How does a binder hold a surface that is greasy in one place and charged in the next? That is the problem posed by this site on a bacterial DUF2203 domain-containing protein. Helices offer acidic and basic side chains with small greasy gaps between them, while neighbouring strands and loops add aromatic rings, arginines and exposed backbone.

The binder is an antibody Fv, with a heavy and a light chain. Everything said here about structure and binding is computed; none of it has been measured in a laboratory. Each round mutates the working design, which is replaced only when a variant is predicted to bind better. Residues are numbered sequentially along each chain.

Target sequence: MPIEHPAPRIFTLDEALSVFPRVTALTDHAVSAAAVVEAQLVAVKESAERRKELEAEYADVVRGWAQDVMRLGCEVKGLWLVDFDNGEGYYCWRYPEERLEYFHDYASGFTGRTKIA

Starting design, the first working design: VH: QVQLQQSAAELARPGASVKMSCKASGYTIELYAMHWVKQRPGQGLEWIGYIFLLLDVLEYNQNFKDKTTLTADKSSSTAYMQLNSLTSEDSAVYYCAREKTLFILAYWGQGTLVTVSA VL: DIVLTQSPASLAVSLGQRATISCRASESVSSNGSDLLNWFQQTPGQPPKLLIYGASTLESGVPARFSGSGSGTDFSLNIHPMEEDDTAMYFCQQDKYFPYTFGGGTKLEIK

This is the structural model for those sequences.
């Protein structure tokens, strides 16, 4: 099932900070749900059918998280990586970071991010 | 059980390109990010980047973004890394590694040795 | 890039004794109460094998004689008691900052 990609929102810093607690809550829940399914996947040894069911459940958790986060206007750049487009680049966050405190321009990508002054 | 089977060693000349493979079994390749790591003899390990098909994400270490191309094919359950414009500094063992659900590199392929005869 | 400095570079330990390997990060690798530092073992001709993640959590199937400790910038891997199979290279690795980086390694051998 493909990921839907709604049009991204442009955030001011204040707007991104106001949405951020919802992003962390969605991500905390998804991380926990994914861990439960992963533990079941590790335990399953002998049923290809059960493994496929669990893989479908895992995919649903990850897709659901990505869709929920993108519906808030954010972009996802990986598991569990979230960008807030501000018109010049991105405020960016990765679980389990406590704060939204990094920025990267459009050219640098997530790996070139620096701390917001 | 999760297994990552990498392609055979490559011998190449400077300036050439090589493309190596990492065949995944025991899981559906698109569900987890697949990372690549370089190790030169007697040297530390260098993280290259990852591809994550479920989320349509591709990320590179900046030092490798002009050197490497990461791709994957769901139908063959295989991830690929291409190295371009080879030099002797590219001679290394290259590993694919799958993360757990929390970005921890828990499953590794056996490595592909690339030797650039310079 | 975050530099991880391991010490010592080489260590010889008698069977049954304690081996301690240090890893120091150039910046804190802690995030929201989690320490994003992992330890790998590598025997010659083999890929790295995950031993410990999150500074102190033992990976499934790894013997209890391995333990990890530390927080922030200073971390240790302990092996007690030292066994013959523990002769290997050991690497720390951080996954808080991209790019992920590894320590330079510590060679551990039986004295």
């Amino acid at each position: 099932m493909p990921i839907e990609h709604p049009a991204p929102r442009i955030f001011t810093l204040d707007e991104a900070l106001s949405v951020f607690p919802r992003v962390t809550a969605l991500t905390d829940h998804a991380v926990s749900a994914a861990a439960v399914v992963e533990a079941q996947l590790v335990a399953v040894k002998e049923s290809a059918e059960r493994r496929k069911e669990l893989e479908a459940e895992y995919a649903d958790v990850v897709r659901g998280w990505a869709q929920d986060v993108m519906r808030l206007g954010c972009e996802v750049k990986g598991l569990w990586l979230v960008d807030f487009d501000n018109g010049e680049g991105y405020y960016c966050w990765r679980y389990p970071e406590e704060r939204l405190e990094y920025f990267h321009d459009y050219a640098s990508g997530f790996t070139g991010r620096t701390k917001i002054a | 059980q999760v297994q990552l089977q990498q392609s055979a060693a490559e011998l190449a000349r400077p300036g050439a390109s090589v493309k190596m493979s990492c065949k995944a079994s025991g899981y559906t390749i698109e569900l987890y990010a697949m990372h690549w790591v370089k190790q030169r003899p007697g040297q530390g390990l260098e993280w290259i980047g990852y591809i994550f098909l479920l989320l349509d994400v591709l990320e590179y270490n900046q030092n490798f973004k002009d050197k490497t191309t990461l791709t994957a094919d769901k139908s063959s359950s295989t991830a690929y890394m291409q190295l371009n414009s080879l030099t002797s500094e590219d001679s290394a063992v290259y590993y694919c590694a799958r993360e757990k659900t929390l970005f921890i590199l828990a499953y590794w392929g056996q490595g592909t040795l690339v030797t650039v005869s310079a | 890039d975050i530099v991880l400095t391991q010490s010592p570079a080489s260590l010889a330990v008698s069977l049954g004794q304690r081996a301690t390997i240090s890893c120091r990060a150039s910046e804190s690798v802690s995030s929201n109460g989690s320490d994003l530092l992992n330890w790998f073992q590598q025997t010659p001709g083999q890929p790295p094998k995950l031993l410990i993640y999150g500074a102190s959590t033992l990976e499934s199937g790894v013997p209890a004689r391995f333990s990890g400790s530390g927080s922030g910038t200073d971390f240790s891997l302990n092996i007690h008691p030292m066994e013959e199979d523990d002769t290997a290279m050991y690497f720390c690795q951080q996954d808080k900052y991209f790019p992920y980086t590894f320590g330079g390694g510590t060679k551990l051998e039986i004295k």

At the start, heavy Leu54 packs on the target's Ala59, Val62 and Arg63, and heavy Arg98 forms a salt bridge with the target's Glu38. Light Phe98 packs on the target's Leu81, Phe110 and Thr111.

## Heavy L102I

Heavy Leu102, in CDR-H3, lightly touches the target's Val31, Trp80 and Tyr95. How would you characterise the impact of L102I on the bound state?

The predicted bound state is essentially unaltered, so the working design stays. Ile102 keeps only a light touch on Trp80, while heavy Glu30 gains a salt bridge with the target's Arg63. Leucine and isoleucine are similarly greasy and equal in size, which may be why so little changes.

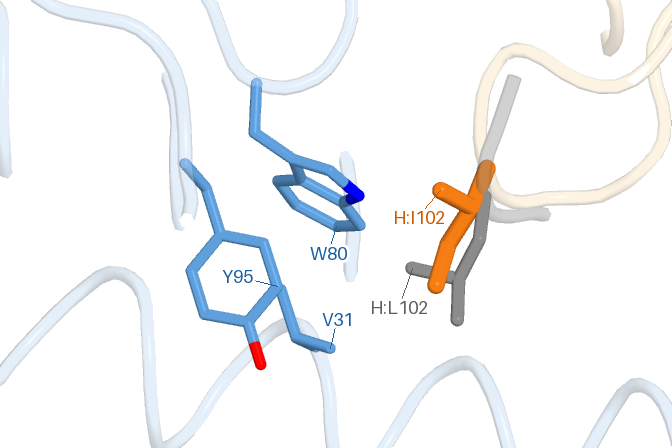
Close-up of heavy L102I, with the old side chain in gray, the new one in orange and the target's Val31, Trp80 and Tyr95 in blue. Dashes in these pictures mark polar contacts in a single prediction; the description keeps to bonds found in a majority of the models.

## Light S31Y

Light Ser31, in CDR-L1, uses its small side chain to hydrogen-bond to the backbone of the target's Glu97. Is the S31Y variant worse at binding than the working design?

Yes, it is predicted to be worse, and it is not carried forward. Tyr31 finds plenty to touch: it hydrogen-bonds to the target's Asp28 and packs on Tyr95, Pro96, Glu97 and Glu98. Elsewhere, heavy Leu102 now packs on Trp80, but heavy Leu55 loses Gly78, and heavy Thr101 loses Tyr58 and its backbone hydrogen bond to Trp80. The larger side chain may disturb the fit across the interface.

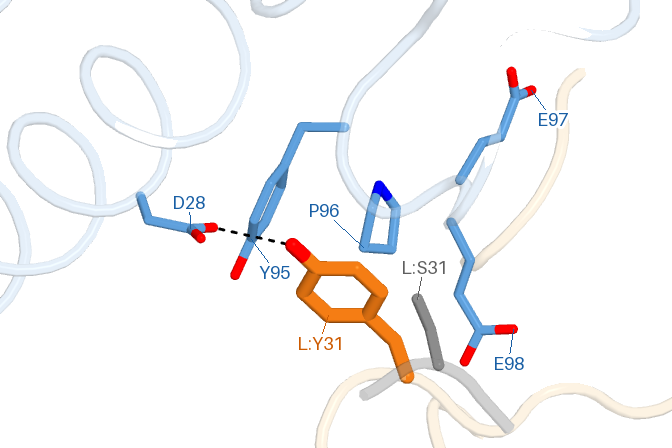
Close-up of light S31Y, the old binder laid onto the new pose, with the target's Asp28, Tyr95, Pro96, Glu97 and Glu98.

## Heavy Y32A

Heavy Tyr32, in CDR-H1, hydrogen-bonds to the target's Glu38 and packs on Tyr58. What is the expected binding outcome of Y32A?

Probably diminished binding, so the working design is kept. Ala32 makes no lasting contact with the target. Heavy Arg98 loses its salt bridge with Glu38, heavy Thr28 its backbone hydrogen bond to Glu55, and heavy Thr101 its packing on Tyr58; heavy Leu55 gains Leu79. Alanine has neither ring nor hydroxyl, so it likely cannot replace what tyrosine does here.

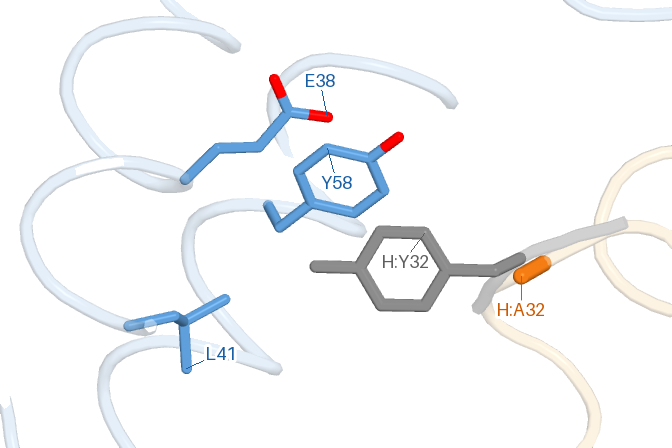
Close-up of heavy Y32A, with the target's Glu38, Leu41 and Tyr58.

## Heavy G26A with heavy Y50E

Heavy Gly26, in CDR-H1, only brushes the target's Arg51. Heavy Tyr50, in CDR-H2, hydrogen-bonds through its side chain to the backbone of the target's Lys77. Is the G26A and Y50E variant an improvement over the working design for binding the target?

No, it is predicted to be a large step backward, and it is dropped. Ala26 brushes Arg51 much as before, but Glu50 settles on nothing. Heavy Leu55 gains Leu79, while light Asp95 loses its backbone hydrogen bond to Arg94. The lost Tyr50 contact may contribute, though the pair is never separated.

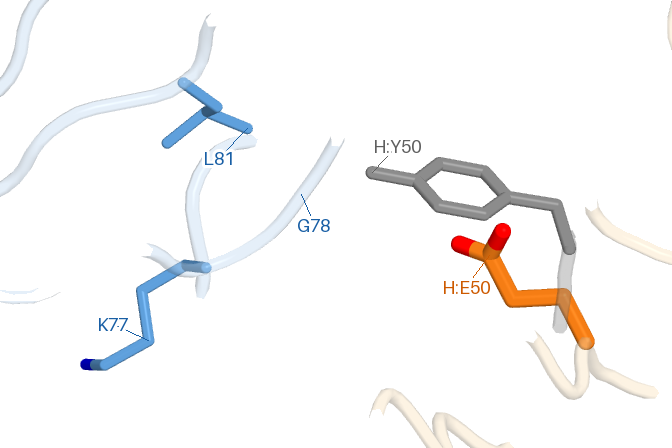
Close-up of heavy Y50E, with the target's Lys77, Gly78 and Leu81.

## Heavy L54V with light S31V

Heavy Leu54, in CDR-H2, packs on the target's Ala59, Val62 and Arg63. Light Ser31 still hydrogen-bonds to the backbone of the target's Glu97. Is the L54V and S31V variant predicted to strengthen or weaken binding to the target?

It is predicted to weaken it greatly, so neither mutation is kept. Val54 reaches only Arg63, and Val31 makes no lasting contact. Heavy Glu30 gains a salt bridge with Arg63, but three other heavy-chain contacts disappear: Thr28's backbone hydrogen bond to Glu55, Tyr32's packing on Tyr58 and Arg98's salt bridge with Glu38. A shorter side chain at 54 and a nonpolar one at 31 could each cost something; the shares are unknown.

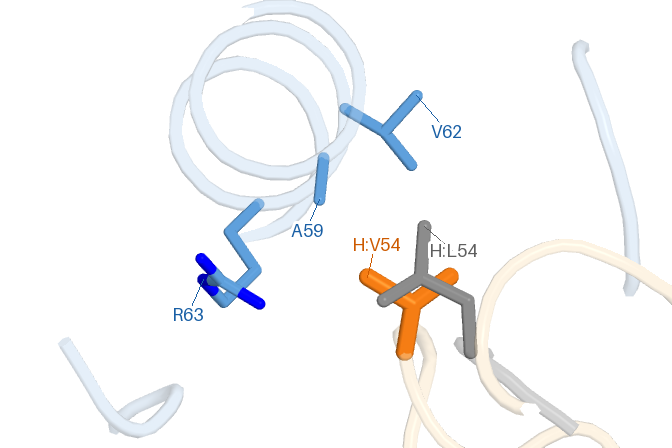
Close-up of heavy L54V, with the target's Ala59, Val62 and Arg63.

## Light Y97E

Light Tyr97, in CDR-L3, packs on the target's Tyr102. How would you characterise the impact of Y97E on the bound state?

The bound state is predicted to be stabilised, and Y97E enters the working design. Light Glu97 now hydrogen-bonds to Tyr102, and heavy Leu102 packs on Tyr95. A polar partner for the target's tyrosine may suit this spot better than ring packing alone.

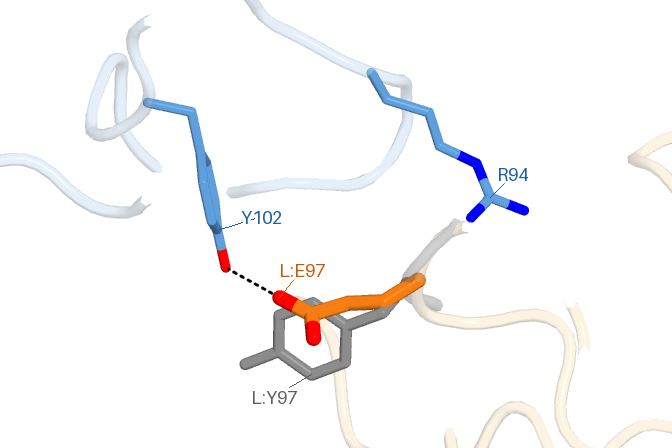
Close-up of light Y97E, with the target's Arg94 and Tyr102.

## Light F98E

Next door, light Phe98 packs on the target's Leu81, Phe110 and Thr111. Is the F98E variant worse at binding than the working design?

Yes, it is predicted to be far worse, and light Phe98 stays. Glu98 still packs on Phe110 and Thr111 but loses Leu81. Heavy Asp56 gains a hydrogen bond to His5, while heavy Tyr32 loses Tyr58, heavy Thr101 loses Glu38, and heavy Tyr60 loses its backbone hydrogen bond to Thr111. A negative charge is probably a poor match for this greasy patch.

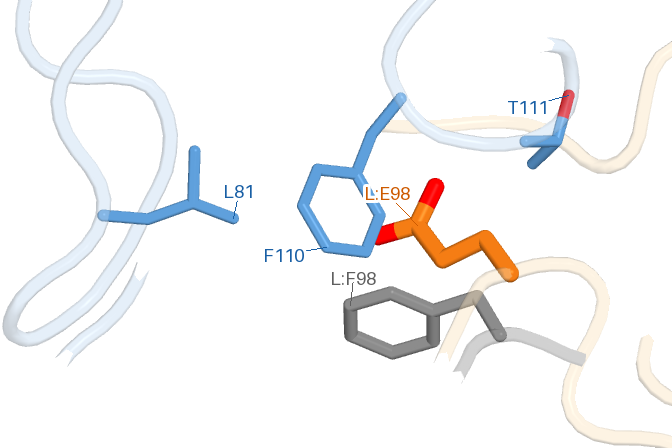
Close-up of light F98E, with the target's Leu81, Phe110 and Thr111.

## Heavy L31I with heavy T101P

Heavy Leu31, in CDR-H1, packs on the target's Glu55, Tyr58 and Ala59. Heavy Thr101, in CDR-H3, packs on Glu38. What is the expected binding outcome of L31I and T101P together?

Probably improved binding, so both mutations join the working design. Yet Ile31 keeps only Glu55 and Tyr58, Pro101 still packs on Glu38, and heavy Tyr60 loses its backbone hydrogen bond to Thr111. These contacts do not explain the gain, and nothing shows which mutation brings it.

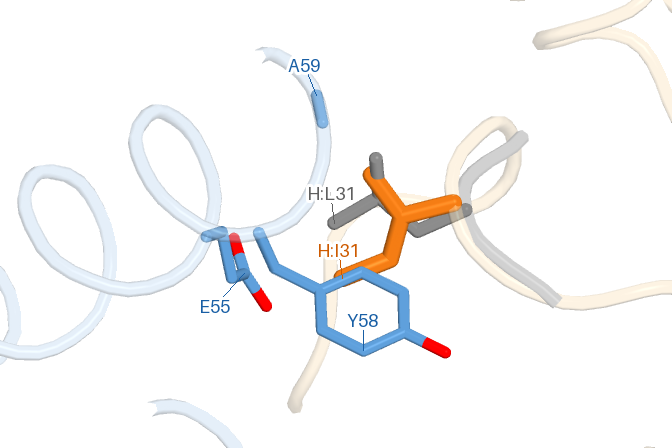
Close-up of heavy L31I, with the target's Glu55, Tyr58 and Ala59.

## Heavy F103Y

Heavy Phe103, in CDR-H3, packs on the target's Trp80 and Arg94. Is the F103Y variant an improvement over the working design for binding the target?

Yes, it is a predicted improvement, and it is carried forward. Tyr103 keeps both packing contacts and adds a side-chain hydrogen bond to the backbone of Tyr95. That extra bond, made without giving up the ring, is a plausible reason.

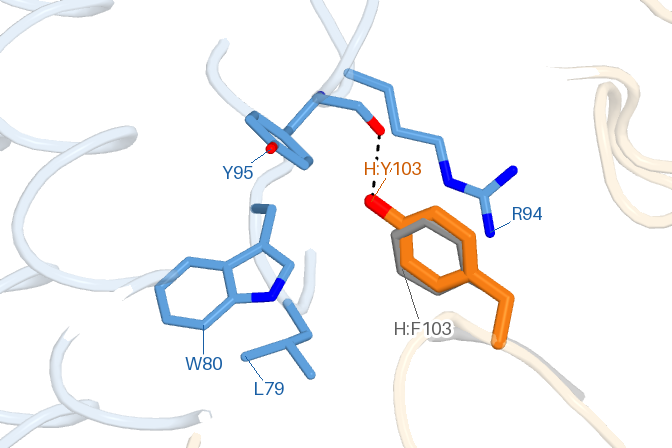
Close-up of heavy F103Y, with the target's Leu79, Trp80, Arg94 and Tyr95.

## Heavy G26W with light F98Y

Heavy Gly26 still only brushes the target's Arg51. Light Phe98 now packs on Arg94, Phe110 and Thr111. Is the G26W and F98Y variant predicted to strengthen or weaken binding to the target?

Neither; predicted binding stays about the same, and the working design is unchanged. Trp26 touches Arg51 no more firmly than glycine did. Light Tyr98 keeps Phe110 and Thr111 and hydrogen-bonds to Arg94, but light Tyr100 loses its own hydrogen bond to that arginine. Heavy Leu55 gains Leu79. One polar contact with Arg94 may simply stand in for another.

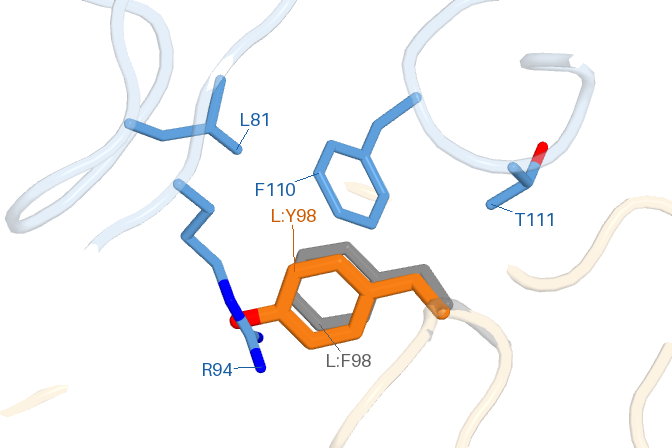
Close-up of light F98Y, with the target's Leu81, Arg94, Phe110 and Thr111.

## Heavy L54K with light S31N

Heavy Leu54 packs on the target's Ala59, Val62 and Arg63. Light Ser31 packs on Pro96 and hydrogen-bonds to the backbone of Glu97. How would you characterise the impact of L54K and S31N on the bound state?

The bound state is predicted to be strongly destabilised, so both mutations are left behind. Lys54 abandons all three packing partners for a hydrogen bond to the backbone of Met1. Light Asn31 packs on Pro96 and Glu97 without the old hydrogen bond. Heavy Glu30 loses its salt bridge with Arg63, and light Asn32 its hydrogen bond to the backbone of Pro96. A positive charge near Arg63 is a likely liability, but the asparagine's share is unresolved.

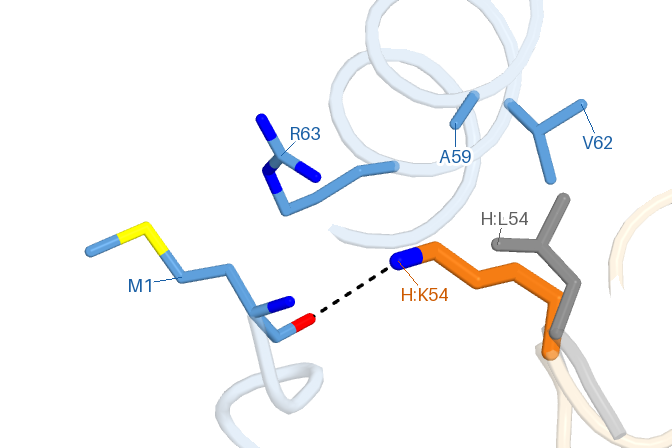
Close-up of heavy L54K, with the target's Met1, Ala59, Val62 and Arg63.

## Heavy D56G

Heavy Asp56, in CDR-H2, has no lasting contact with the target. Is the D56G variant worse at binding than the working design?

No, the two are predicted to be comparable, and Asp56 remains. Gly56 makes no lasting contact either. With no interaction to lose, the side chain probably matters little here.

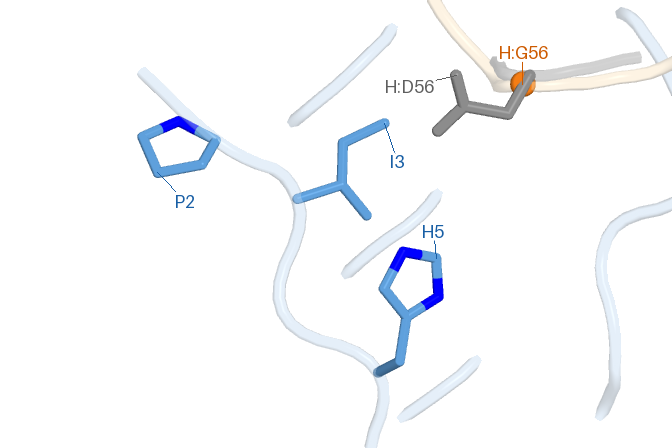
Close-up of heavy D56G, with the target's Pro2, Ile3 and His5.

## Heavy Y103M with light N32H

Heavy Tyr103 packs on the target's Trp80 and Arg94 and hydrogen-bonds to the backbone of Tyr95. Light Asn32, in CDR-L1, hydrogen-bonds to the backbone of Pro96 and packs on Pro96 and Glu98. What is the expected binding outcome of Y103M and N32H together?

Probably much diminished binding, so neither is adopted. Met103 keeps only Arg94. Light His32 holds its old contacts and adds Glu97. Elsewhere, heavy Glu30 loses its salt bridge with Arg63, heavy Leu54 its packing on Arg63, and light Ser31 its packing on Pro96. Losing the aromatic ring at 103 may be costly, though the histidine cannot be cleared.

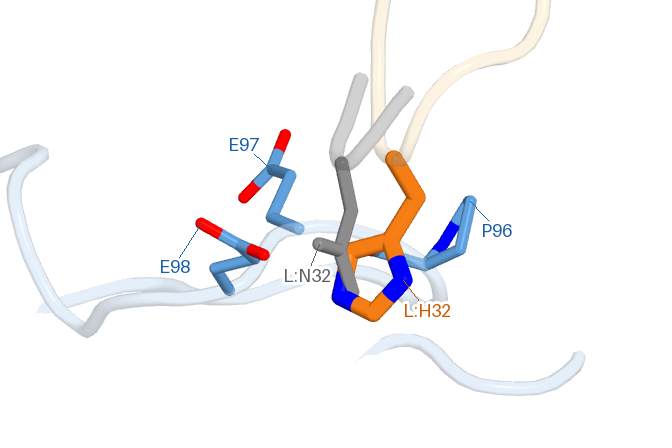
Close-up of light N32H, with the target's Pro96, Glu97 and Glu98.

## Light F98L

Light Phe98 packs on the target's Arg94, Phe110 and Thr111. Is the F98L variant an improvement over the working design for binding the target?

No, it is predicted to be on par, and phenylalanine stays. Leu98 keeps Phe110 and Thr111 but gives up Arg94. Both side chains are greasy, which may be what this patch mainly needs.

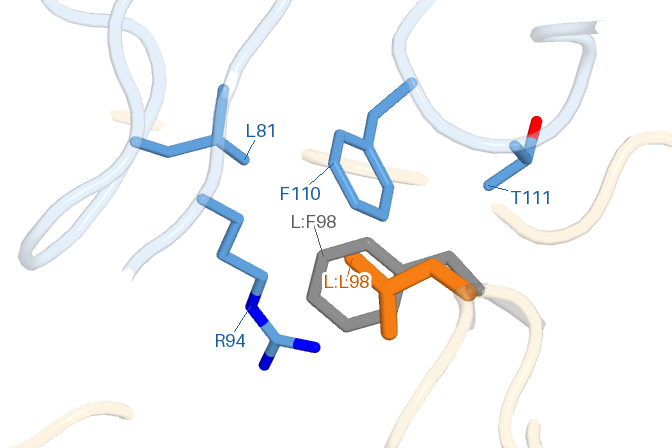
Close-up of light F98L, with the target's Leu81, Arg94, Phe110 and Thr111.

## Heavy V57S with heavy Y103F

Heavy Val57, in CDR-H2, packs on the target's Lys77 and Gly78. Heavy Tyr103 packs on Trp80 and Arg94 and hydrogen-bonds to the backbone of Tyr95. Is the V57S and Y103F variant predicted to strengthen or weaken binding to the target?

Neither; predicted binding stays about the same, and the working design stands. Ser57 swaps packing for a hydrogen bond to the backbone of Lys77. Phe103 keeps its packing but loses the hydrogen bond to Tyr95. Light Phe98 loses Arg94, and light Glu97 comes close to the target's own Glu97, a meeting of like charges. The new bond at 57 may offset the one lost at 103, but the pair cannot show this.

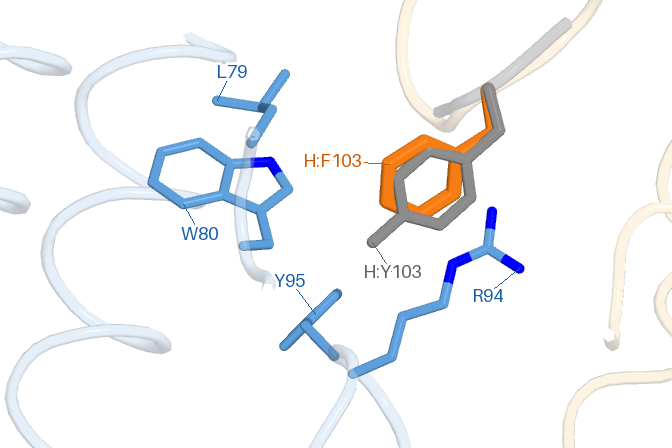
Close-up of heavy Y103F, with the target's Leu79, Trp80, Arg94 and Tyr95.

## The design that emerges

The best design overall is the start plus light Y97E and heavy L31I, T101P and F103Y. It is predicted to bind far better than the start. In its modelled complex, light Glu97 forms a salt bridge with the target's Arg113.

Final design: VH: QVQLQQSAAELARPGASVKMSCKASGYTIEIYAMHWVKQRPGQGLEWIGYIFLLLDVLEYNQNFKDKTTLTADKSSSTAYMQLNSLTSEDSAVYYCAREKPLYILAYWGQGTLVTVSA VL: DIVLTQSPASLAVSLGQRATISCRASESVSSNGSDLLNWFQQTPGQPPKLLIYGASTLESGVPARFSGSGSGTDFSLNIHPMEEDDTAMYFCQQDKEFPYTFGGGTKLEIK

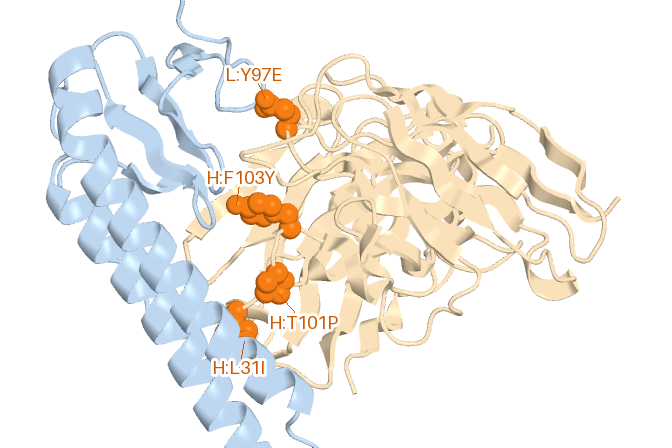
The whole final complex, with the target in pale blue, the binder in pale orange and the side chains that differ from the start as orange spheres.

## What this target wants from a binder

The predictions favor a greasy side chain long enough to fill the helix patch of Ala59, Val62 and Arg63. Leucine at heavy 54 does this; valine and lysine both appear in much weaker variants, though each arrives with a change at light 31. Beside it, heavy Tyr32 offers both a ring for Tyr58 and a hydrogen bond to Glu38, and alanine there is predicted to cost binding.

Around Trp80 and Arg94, an aromatic ring at heavy 103 looks valuable. Tyrosine is favored over phenylalanine when tested alone, but the even result with V57S leaves the worth of its hydroxyl less certain. At light 98, phenylalanine, leucine and probably tyrosine serve the patch around Phe110 and Thr111, whereas glutamate is a poor choice. One position away, at light 97, glutamate is favored, near Tyr102 and Arg113. The same acid helps or harms depending on its neighbours.

At light 31, small, polar serine is the safest choice: tyrosine alone is predicted to be worse, while valine and asparagine are tested only in company. Heavy Tyr50 also looks worth keeping, with similar doubt. Heavy 26 and 56 appear to matter little, although glycine 26 is changed only in pairs. Above all, the predictions favor keeping charge out of the greasy patches, and they warn against judging a mutation by its new contacts alone.